Side-chain edits in an antibody Fv against a bacterial DNA-binding protein

The target is a bacterial DNA-binding protein: MTKADVVNIIANATGLTKVETEAVVNGFISTIRDALKEGNGIEIRGFGTFKVREKRPRVARNPRTGEKVNIPNKFVPIFKPSKELKNLVDNQHKRL

The starting Fv, with each chain numbered sequentially, is: VH: QVQLQESGPGLVKPSQTLSLTCSFSGFSISNLEYAYGWIRQPSGKGLEWLAYIRGNDETRYNPSLKSRLTISKDTSKNQVSLKITSVTAADTAVYFCARADFLPLAYWGQGTLVTVSS VL: DIQMTQSTSSLSASVGDRVTITCRASQRIVNVLAWYQQKPGKAVKLLIYYAYSLQSGVPSRFSGSGSGTDYTLTISSLQQEDFATYFCQQSWVSVPTFGQGTKLEIK

Co-folded model of the target and the binder:
Amino acid sequence: MTKADVVNIIANATGLTKVETEAVVNGFISTIRDALKEGNGIEIRGFGTFKVREKRPRVARNPRTGEKVNIPNKFVPIFKPSKELKNLVDNQHKRL
Amino acid sequence: QVQLQESGPGLVKPSQTLSLTCSFSGFSISNLEYAYGWIRQPSGKGLEWLAYIRGNDETRYNPSLKSRLTISKDTSKNQVSLKITSVTAADTAVYFCARADFLPLAYWGQGTLVTVSS
Amino acid sequence: DIQMTQSTSSLSASVGDRVTITCRASQRIVNVLAWYQQKPGKAVKLLIYYAYSLQSGVPSRFSGSGSGTDYTLTISSLQQEDFATYFCQQSWVSVPTFGQGTKLEIK
Repeated sequence: MTKADVVNIIANATGLTKVETEAVVNGFISTIRDALKEGNGIEIRGFGTFKVREKRPRVARNPRTGEKVNIPNKFVPIFKPSKELKNLVDNQHKRL
Repeated sequence: QVQLQESGPGLVKPSQTLSLTCSFSGFSISNLEYAYGWIRQPSGKGLEWLAYIRGNDETRYNPSLKSRLTISKDTSKNQVSLKITSVTAADTAVYFCARADFLPLAYWGQGTLVTVSS
Repeated sequence: DIQMTQSTSSLSASVGDRVTITCRASQRIVNVLAWYQQKPGKAVKLLIYYAYSLQSGVPSRFSGSGSGTDYTLTISSLQQEDFATYFCQQSWVSVPTFGQGTKLEIK
């Protein structure tokens, strides 16, 4: 399922045009991206939380030379599913 | 508790207008997440979608019947109505109202029989 | 418009049987398919939506499968109350359409 398919489903379900629906869907995506860029979280109750997680700096070795390499800290976007979403998915797949 | 109840004339003469009403309880029909619709079933035959109306009054009609159909709602009575003009024997069917929860028709009424006969 | 075809109009089975009912769309419907149960004089009941998802309050013996144009409703162990007519429906395009129904009868 692609973004275009999601737009089609929502447009059909809501009565909005595909153009209007795509603008709303793109706006949702952009709002999440911009919030994460600024280090802010977005909580959607019953679904999950979008947030930024810091990966701590560490020392590793270059696999070709054996030399030590300092790996700086890294910030990554994550999605943390709610308990409700996890249970819904697990229960459905156990039935299949 | 969500309940839907159809009300109709039972018998209609050819060329007249068929009027149906669906009364809803347990929720308000002004909700934008739902569509309210009519489906019919001629005796021994399959289901045919007729129309939807939404909380914002957006309407959709089956193109094969569009010129004869009018769907409307009365928010103060929590009712949705369908009119079918110029009826013939082909319009004899059980008529169902239903609520679509996003896309699937999650709740249906029990149906009301309408017979078109001289 | 998308035609929905249920090639079997009636099916005989016994309590305890596994029953499979099929539905074919005239074009790709991206799993936007529902299954309904109809009994005489009763409100139609939604069983499955989005091809796979079980509606709240529906027994777990009902399941949906398929993709593309070919979809299936399965009843894993048929119960007395499951004798009814079953319809598929697509909502992928703005005009929803139904299969012609499959009547499940006692053998």

Every structure and binding outcome described here is a computational prediction, not a measurement.

The first mutant carries heavy-chain L103A, and its predicted recognition of the target is poorer than that of the parent, the best design so far. Leu103, in CDR-H3, rests against target Asn12 and Ala13. With alanine there, the complex cannot be modeled reliably. A methyl group probably falls short of the helix surface that leucine covers, and leucine stays.

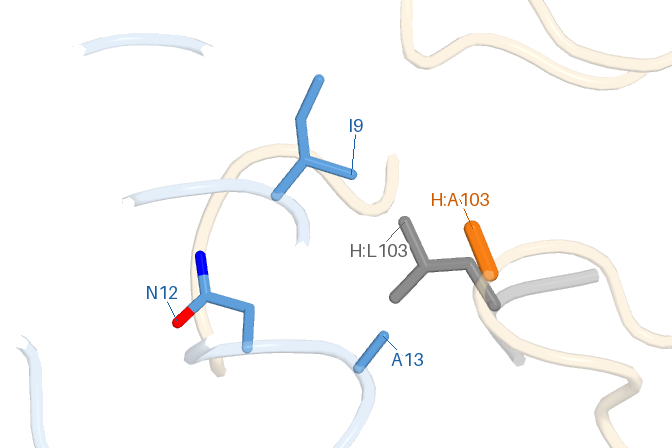
Heavy-chain L103A, with the old side chain in gray, the new one in orange, and target Ile9, Asn12 and Ala13 in blue. Dashes in these pictures mark polar contacts in a single prediction; the discussion ignores those that don't recur across predictions.

If the binder takes on heavy-chain R54E, its engagement with the target will likely be severely impaired. Arg54, in CDR-H2, hydrogen-bonds to the backbone of target Asn12, Ala13 and Thr14 and lies against Thr14 and Gly15, where a helix ends. The mutant has no dependable modeled position. A plausible reason is that the exposed carbonyl oxygens at a helix end disfavor a nearby negative charge. The edit is dropped.

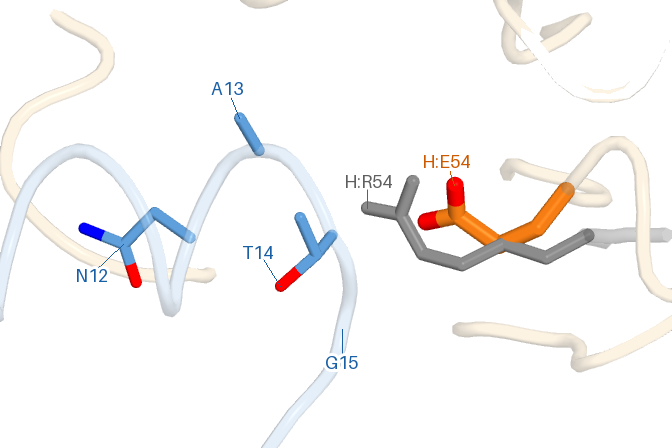
Heavy-chain R54E with target Asn12, Ala13, Thr14 and Gly15.

Light-chain W92P is predicted to lower affinity sharply. Trp92, in CDR-L3, spreads across target Asp5, Asn8 and Ile9, and its backbone hydrogen-bonds to Asn8. The proline mutant yields no trustworthy complex. Proline removes the broad indole ring and also constrains the backbone, so lost packing and a distorted loop could both contribute. Tryptophan is retained.

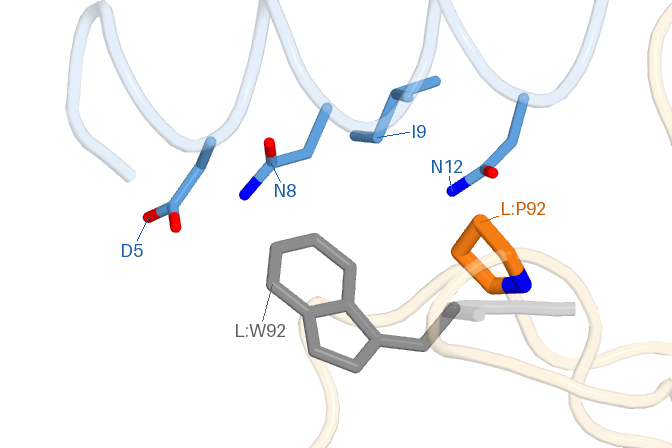
Light-chain W92P with target Asp5, Asn8, Ile9 and Asn12.

Light-chain Y52W leaves predicted binding essentially unchanged. Tyr52, in CDR-L2, hydrogen-bonds to target Gln92 through its own backbone. Tryptophan keeps that bond and adds a contact with target Leu96. That residue ends the chain and may be too mobile to offer much, and the parent is kept.

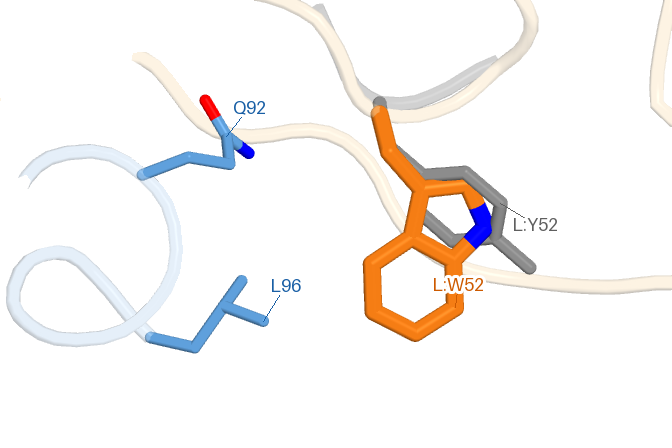
Light-chain Y52W with target Gln92 and Leu96.

The modeled complex suggests that light-chain Y52S does not appreciably change binding. Serine loses the backbone hydrogen bond to target Gln92 and only grazes Gln92 and Arg95. Since both a larger and a much smaller residue are tolerated, this position appears to contribute little. Tyrosine remains.

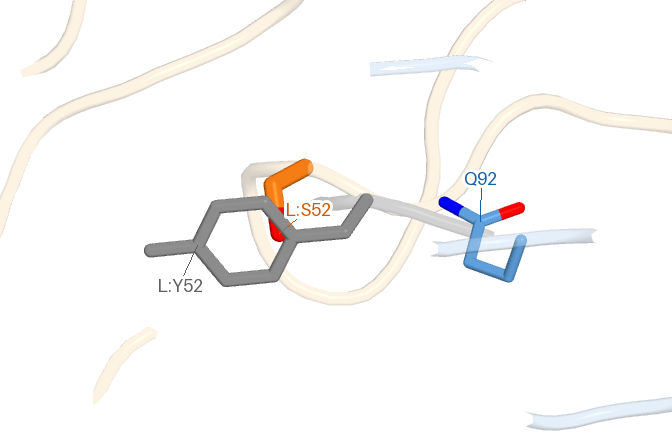
Light-chain Y52S with target Gln92.

The heavy-chain F102L mutant is predicted to associate with the target less readily than the parent. Phe102, in CDR-H3, sits against target Ile10 and Ala13, a nonpolar patch on the helix. The leucine mutant cannot be placed with confidence, so its contacts are unknown. Hydrophobicity alone seems insufficient here, and the size or flat face of the ring may matter. Phenylalanine stays.

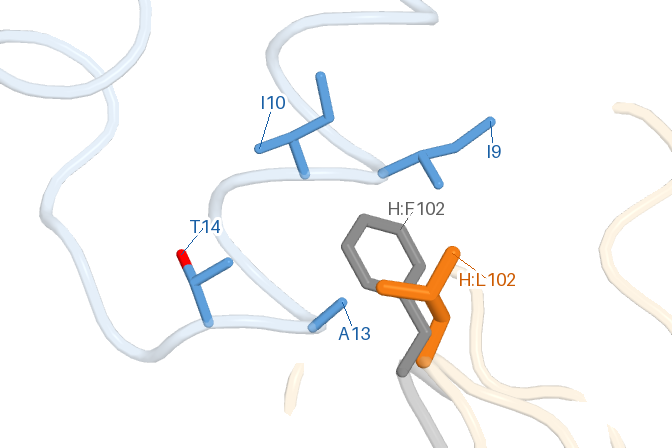
Heavy-chain F102L with target Ile9, Ile10, Ala13 and Thr14.

In the heavy-chain L103I mutant, predicted recognition is poorer than in the parent. Leucine's fit against target Asn12 and Ala13 gives way to an uncertain binding arrangement. Isoleucine has the same volume but branches nearer the backbone. Taken with the alanine result, this suggests that the site depends on leucine's particular reach and shape, and the edit is discarded.

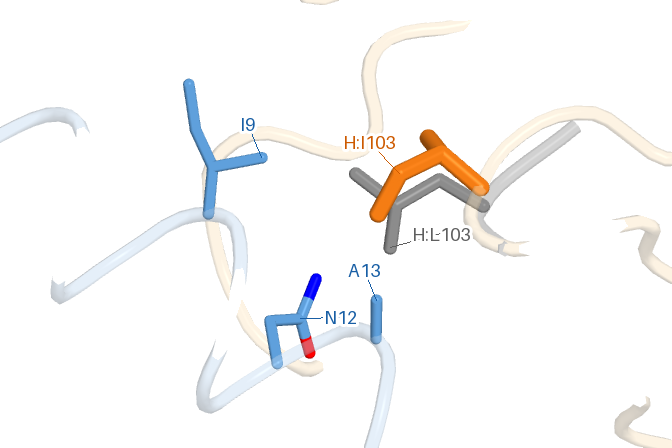
Heavy-chain L103I with target Ile9, Asn12 and Ala13.

With light-chain L54Q, engagement with the target will likely be preserved. Leu54, in CDR-L2, leans on target Arg95, whereas glutamine only brushes Gln92 and Arg95. A hydrogen bond from the backbone of light-chain framework residue Phe62 to target Arg95 also disappears. These losses cost little, which suggests that the target's C-terminal end is peripheral to the interface. The parent stands.

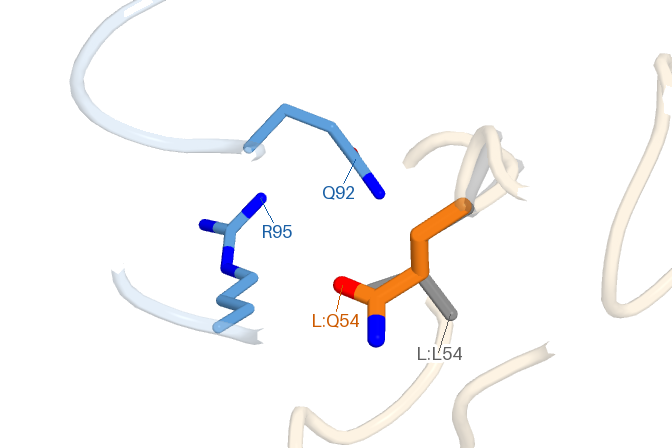
Light-chain L54Q with target Gln92 and Arg95.

Heavy-chain R60T is predicted to preserve affinity. Arg60, in CDR-H2, hydrogen-bonds to target Asn12, while the shorter threonine makes no consistent contact. Nearby, heavy-chain Glu58 settles against target Gly15. Either the lost bond is worth little or the new contact offsets it, and this mutant cannot distinguish the two. Arginine is kept.

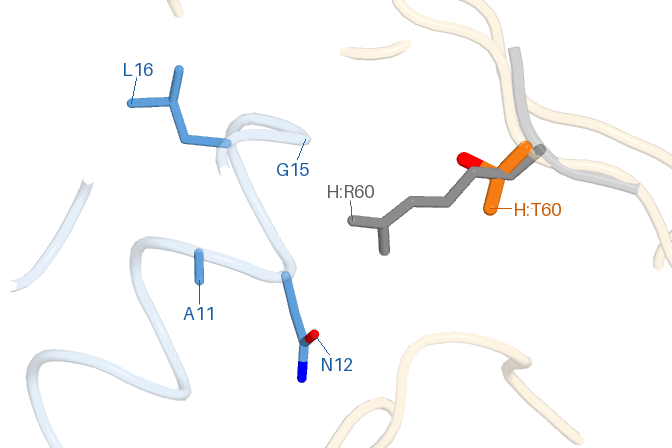
Heavy-chain R60T with target Ala11, Asn12, Gly15 and Leu16.

Light-chain R28G leaves computed binding about where it was. Arg28, in CDR-L1, forms a salt bridge with target Asp5, and glycine has no lasting contact in its place. Ion pairs open to solvent often give little net benefit because water already stabilizes both charges, which may be the case here. The edit is not carried forward.

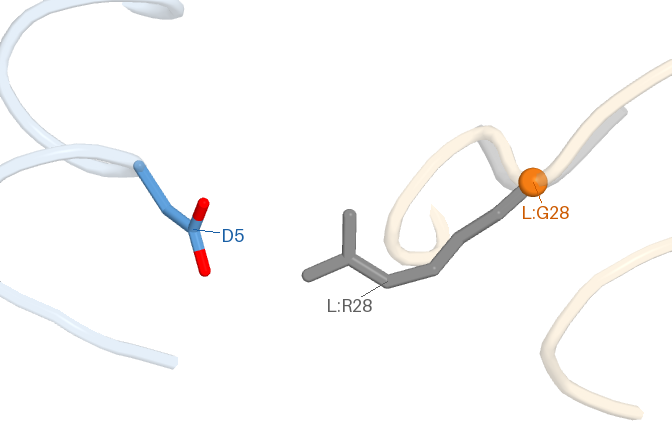
Light-chain R28G with target Asp5.

Modeling suggests that heavy-chain R54W tightens binding relative to the parent. Tryptophan gives up arginine's hydrogen bond to the backbone of target Asn12 but keeps those to Ala13 and Thr14. Its packing now takes in Ala13 as well as Thr14 and Gly15. The rigid indole probably covers this helix end better than a flexible arginine while still offering a hydrogen-bond donor. This mutant becomes the parent.

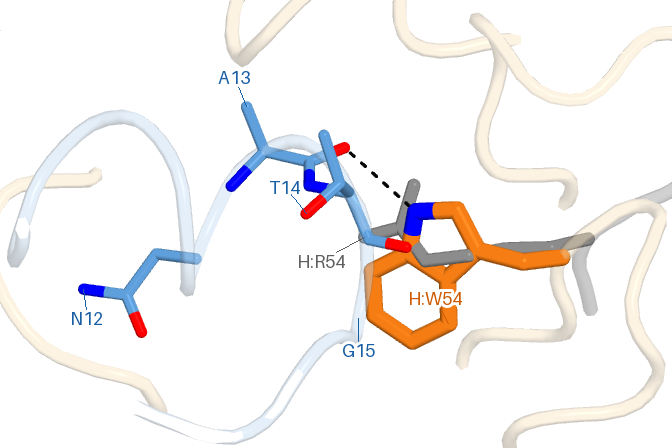
Heavy-chain R54W with target Asn12, Ala13, Thr14 and Gly15.

The heavy-chain E58R mutant is expected to associate with the target more readily than its parent. Glu58, in CDR-H2, makes only glancing contact with target Gly15. Arginine lies along target Leu16 and forms a salt bridge with Glu20. The gain plausibly comes from both its longer reach and the charge reversal, which replaces a possible repulsion with an attraction. The edit joins R54W in the parent.

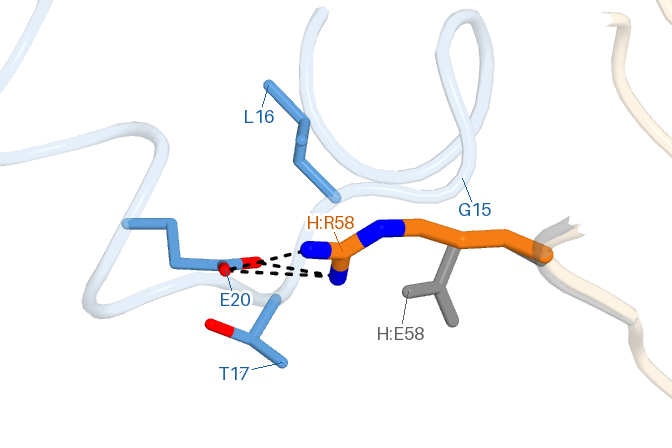
Heavy-chain E58R with target Gly15, Leu16, Thr17 and Glu20.

In the heavy-chain W54F mutant, predicted recognition roughly equals that of the parent. Phenylalanine covers target Ala13, Thr14 and Gly15 as tryptophan does, but cannot donate the hydrogen bond that this parent makes to the Ala13 backbone. Heavy-chain Asn56 gains a bond to the backbone of target Thr14, while heavy-chain Arg58 loses its packing against target Leu16. Aromatic coverage thus seems more important than the indole's own hydrogen bond, although Asn56 may compensate. Tryptophan stays.

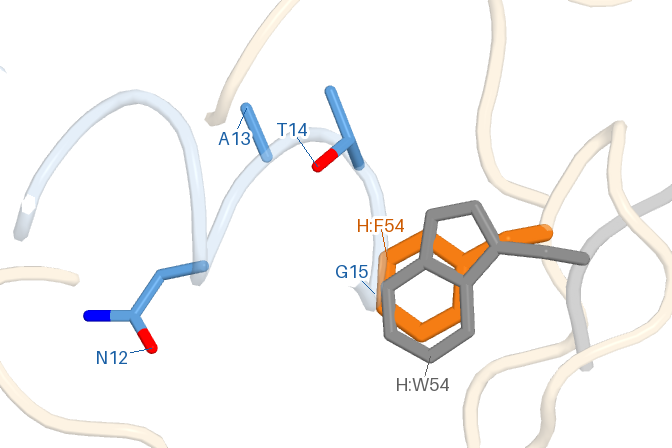
Heavy-chain W54F with target Asn12, Ala13, Thr14 and Gly15.

If the binder takes on light-chain L54F, its engagement will likely be preserved. Leucine contacts target Arg95, and the larger ring extends to Gln92 as well. Added packing at this end of the target brings no evident benefit, as with light-chain Y52W, and the parent keeps leucine.

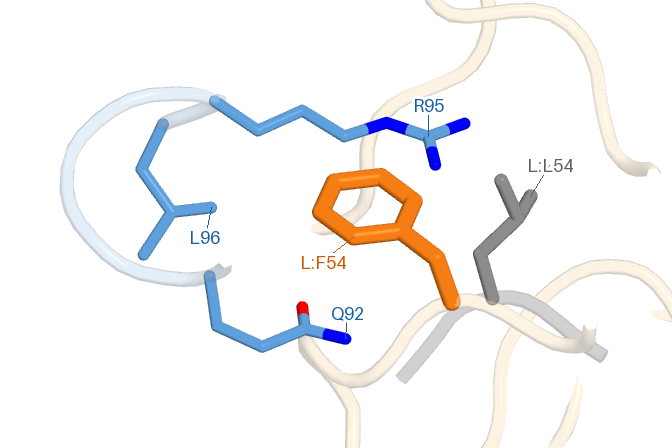
Light-chain L54F with target Gln92, Arg95 and Leu96.

Light-chain V93S is predicted to enhance affinity. Val93, in CDR-L3, has a backbone hydrogen bond to target Asn12 in the starting design but only skims that residue in the current parent. Serine touches it just as lightly, so the contacts do not explain the gain. A small polar residue might suit the loop's conformation or solvation, though that is conjecture. The edit is carried into the parent.

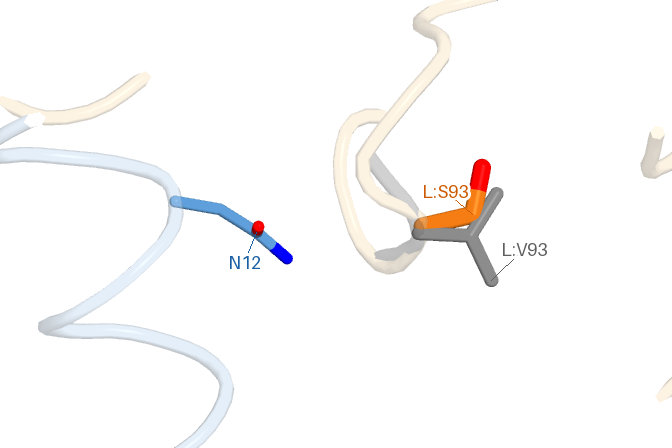
Light-chain V93S with target Asn12.

Heavy-chain W54F, now made alongside light-chain Ser93, leaves predicted binding about the same. The ring again covers target Ala13, Thr14 and Gly15 without the bond to Ala13, and heavy-chain Asn56 again bonds to the Thr14 backbone. Heavy-chain Arg58 shifts its packing from target Leu16 to Gly15, and heavy-chain Leu103 picks up target Ile9. The neighbors appear able to adjust to either aromatic residue, and tryptophan is retained.

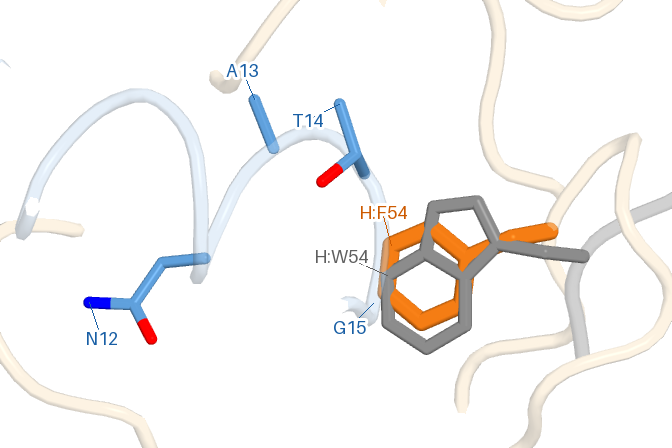
Heavy-chain W54F with target residues Asn12 through Gly15.

The modeled complex suggests that light-chain V30K makes little difference to binding. Val30, in CDR-L1, rests on target Met1 and Asp5. Lysine loses Met1, stays against Asp5 and forms a salt bridge with it, while light-chain Arg28 loses its own bridge to that aspartate. One ion pair apparently substitutes for another, and valine remains.

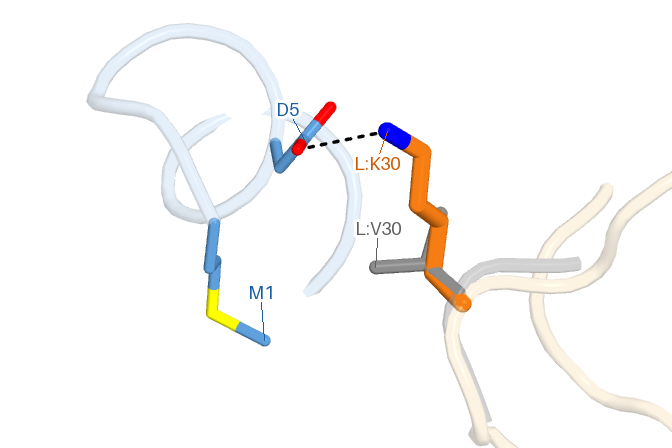
Light-chain V30K with target Met1 and Asp5.

The light-chain L54Y mutant is predicted to associate with the target about as readily as the parent. Tyrosine adds target Gln92 to leucine's contact with Arg95, but the backbone hydrogen bond from light-chain Phe62 to Arg95 is lost. Aliphatic, polar and aromatic residues all fare similarly here, so the position seems permissive. The edit is not adopted.

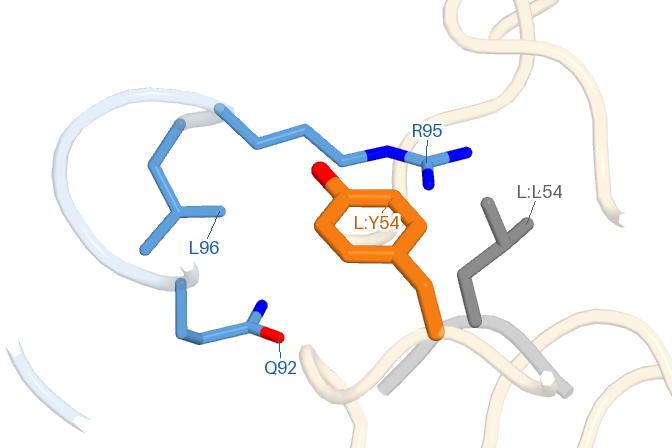
Light-chain L54Y with target Gln92, Arg95 and Leu96.

The best design overall combines heavy-chain R54W and E58R with light-chain V93S. It is predicted to bind far better than the starting Fv, and its interface is modeled with moderate confidence.

Its sequence is: VH: QVQLQESGPGLVKPSQTLSLTCSFSGFSISNLEYAYGWIRQPSGKGLEWLAYIWGNDRTRYNPSLKSRLTISKDTSKNQVSLKITSVTAADTAVYFCARADFLPLAYWGQGTLVTVSS VL: DIQMTQSTSSLSASVGDRVTITCRASQRIVNVLAWYQQKPGKAVKLLIYYAYSLQSGVPSRFSGSGSGTDYTLTISSLQQEDFATYFCQQSWSSVPTFGQGTKLEIK

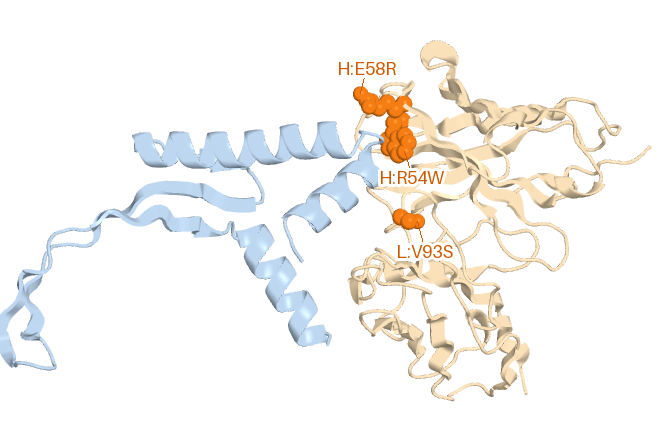
The whole final complex, with the target in pale blue, the binder in pale orange, and the side chains from heavy-chain R54W and E58R and light-chain V93S as orange spheres.

The predictions favor a binder that fits closely along the target helix from Asp5 to Thr14. Light-chain Trp92 supplies a broad ring over target Asp5, Asn8 and Ile9, with backbone hydrogen bonds to Asn8 and Asn12 in the final model. Heavy-chain position 102 favors phenylalanine against target Ile10 and Ala13, and position 103 favors leucine against Asn12 and Ala13. Where the helix turns into a loop, heavy-chain position 54 does best with an aromatic side chain, either tryptophan or phenylalanine, and position 58 with a long, positive one that reaches target Glu20. Serine is preferred to valine at light-chain position 93, for reasons that remain unclear.

The predictions disfavor glutamate at heavy-chain position 54, proline at light-chain position 92, and smaller or differently branched side chains at the CDR-H3 contacts. Light-chain positions 28, 30, 52 and 54 tolerate the edits tried, and extra contact with the target's C-terminal end brings no predicted gain. Heavy-chain Arg60 is replaceable in the starting design, but in the final model it also bonds to the backbone of target Ala11 and Leu16, so that tolerance may not carry over.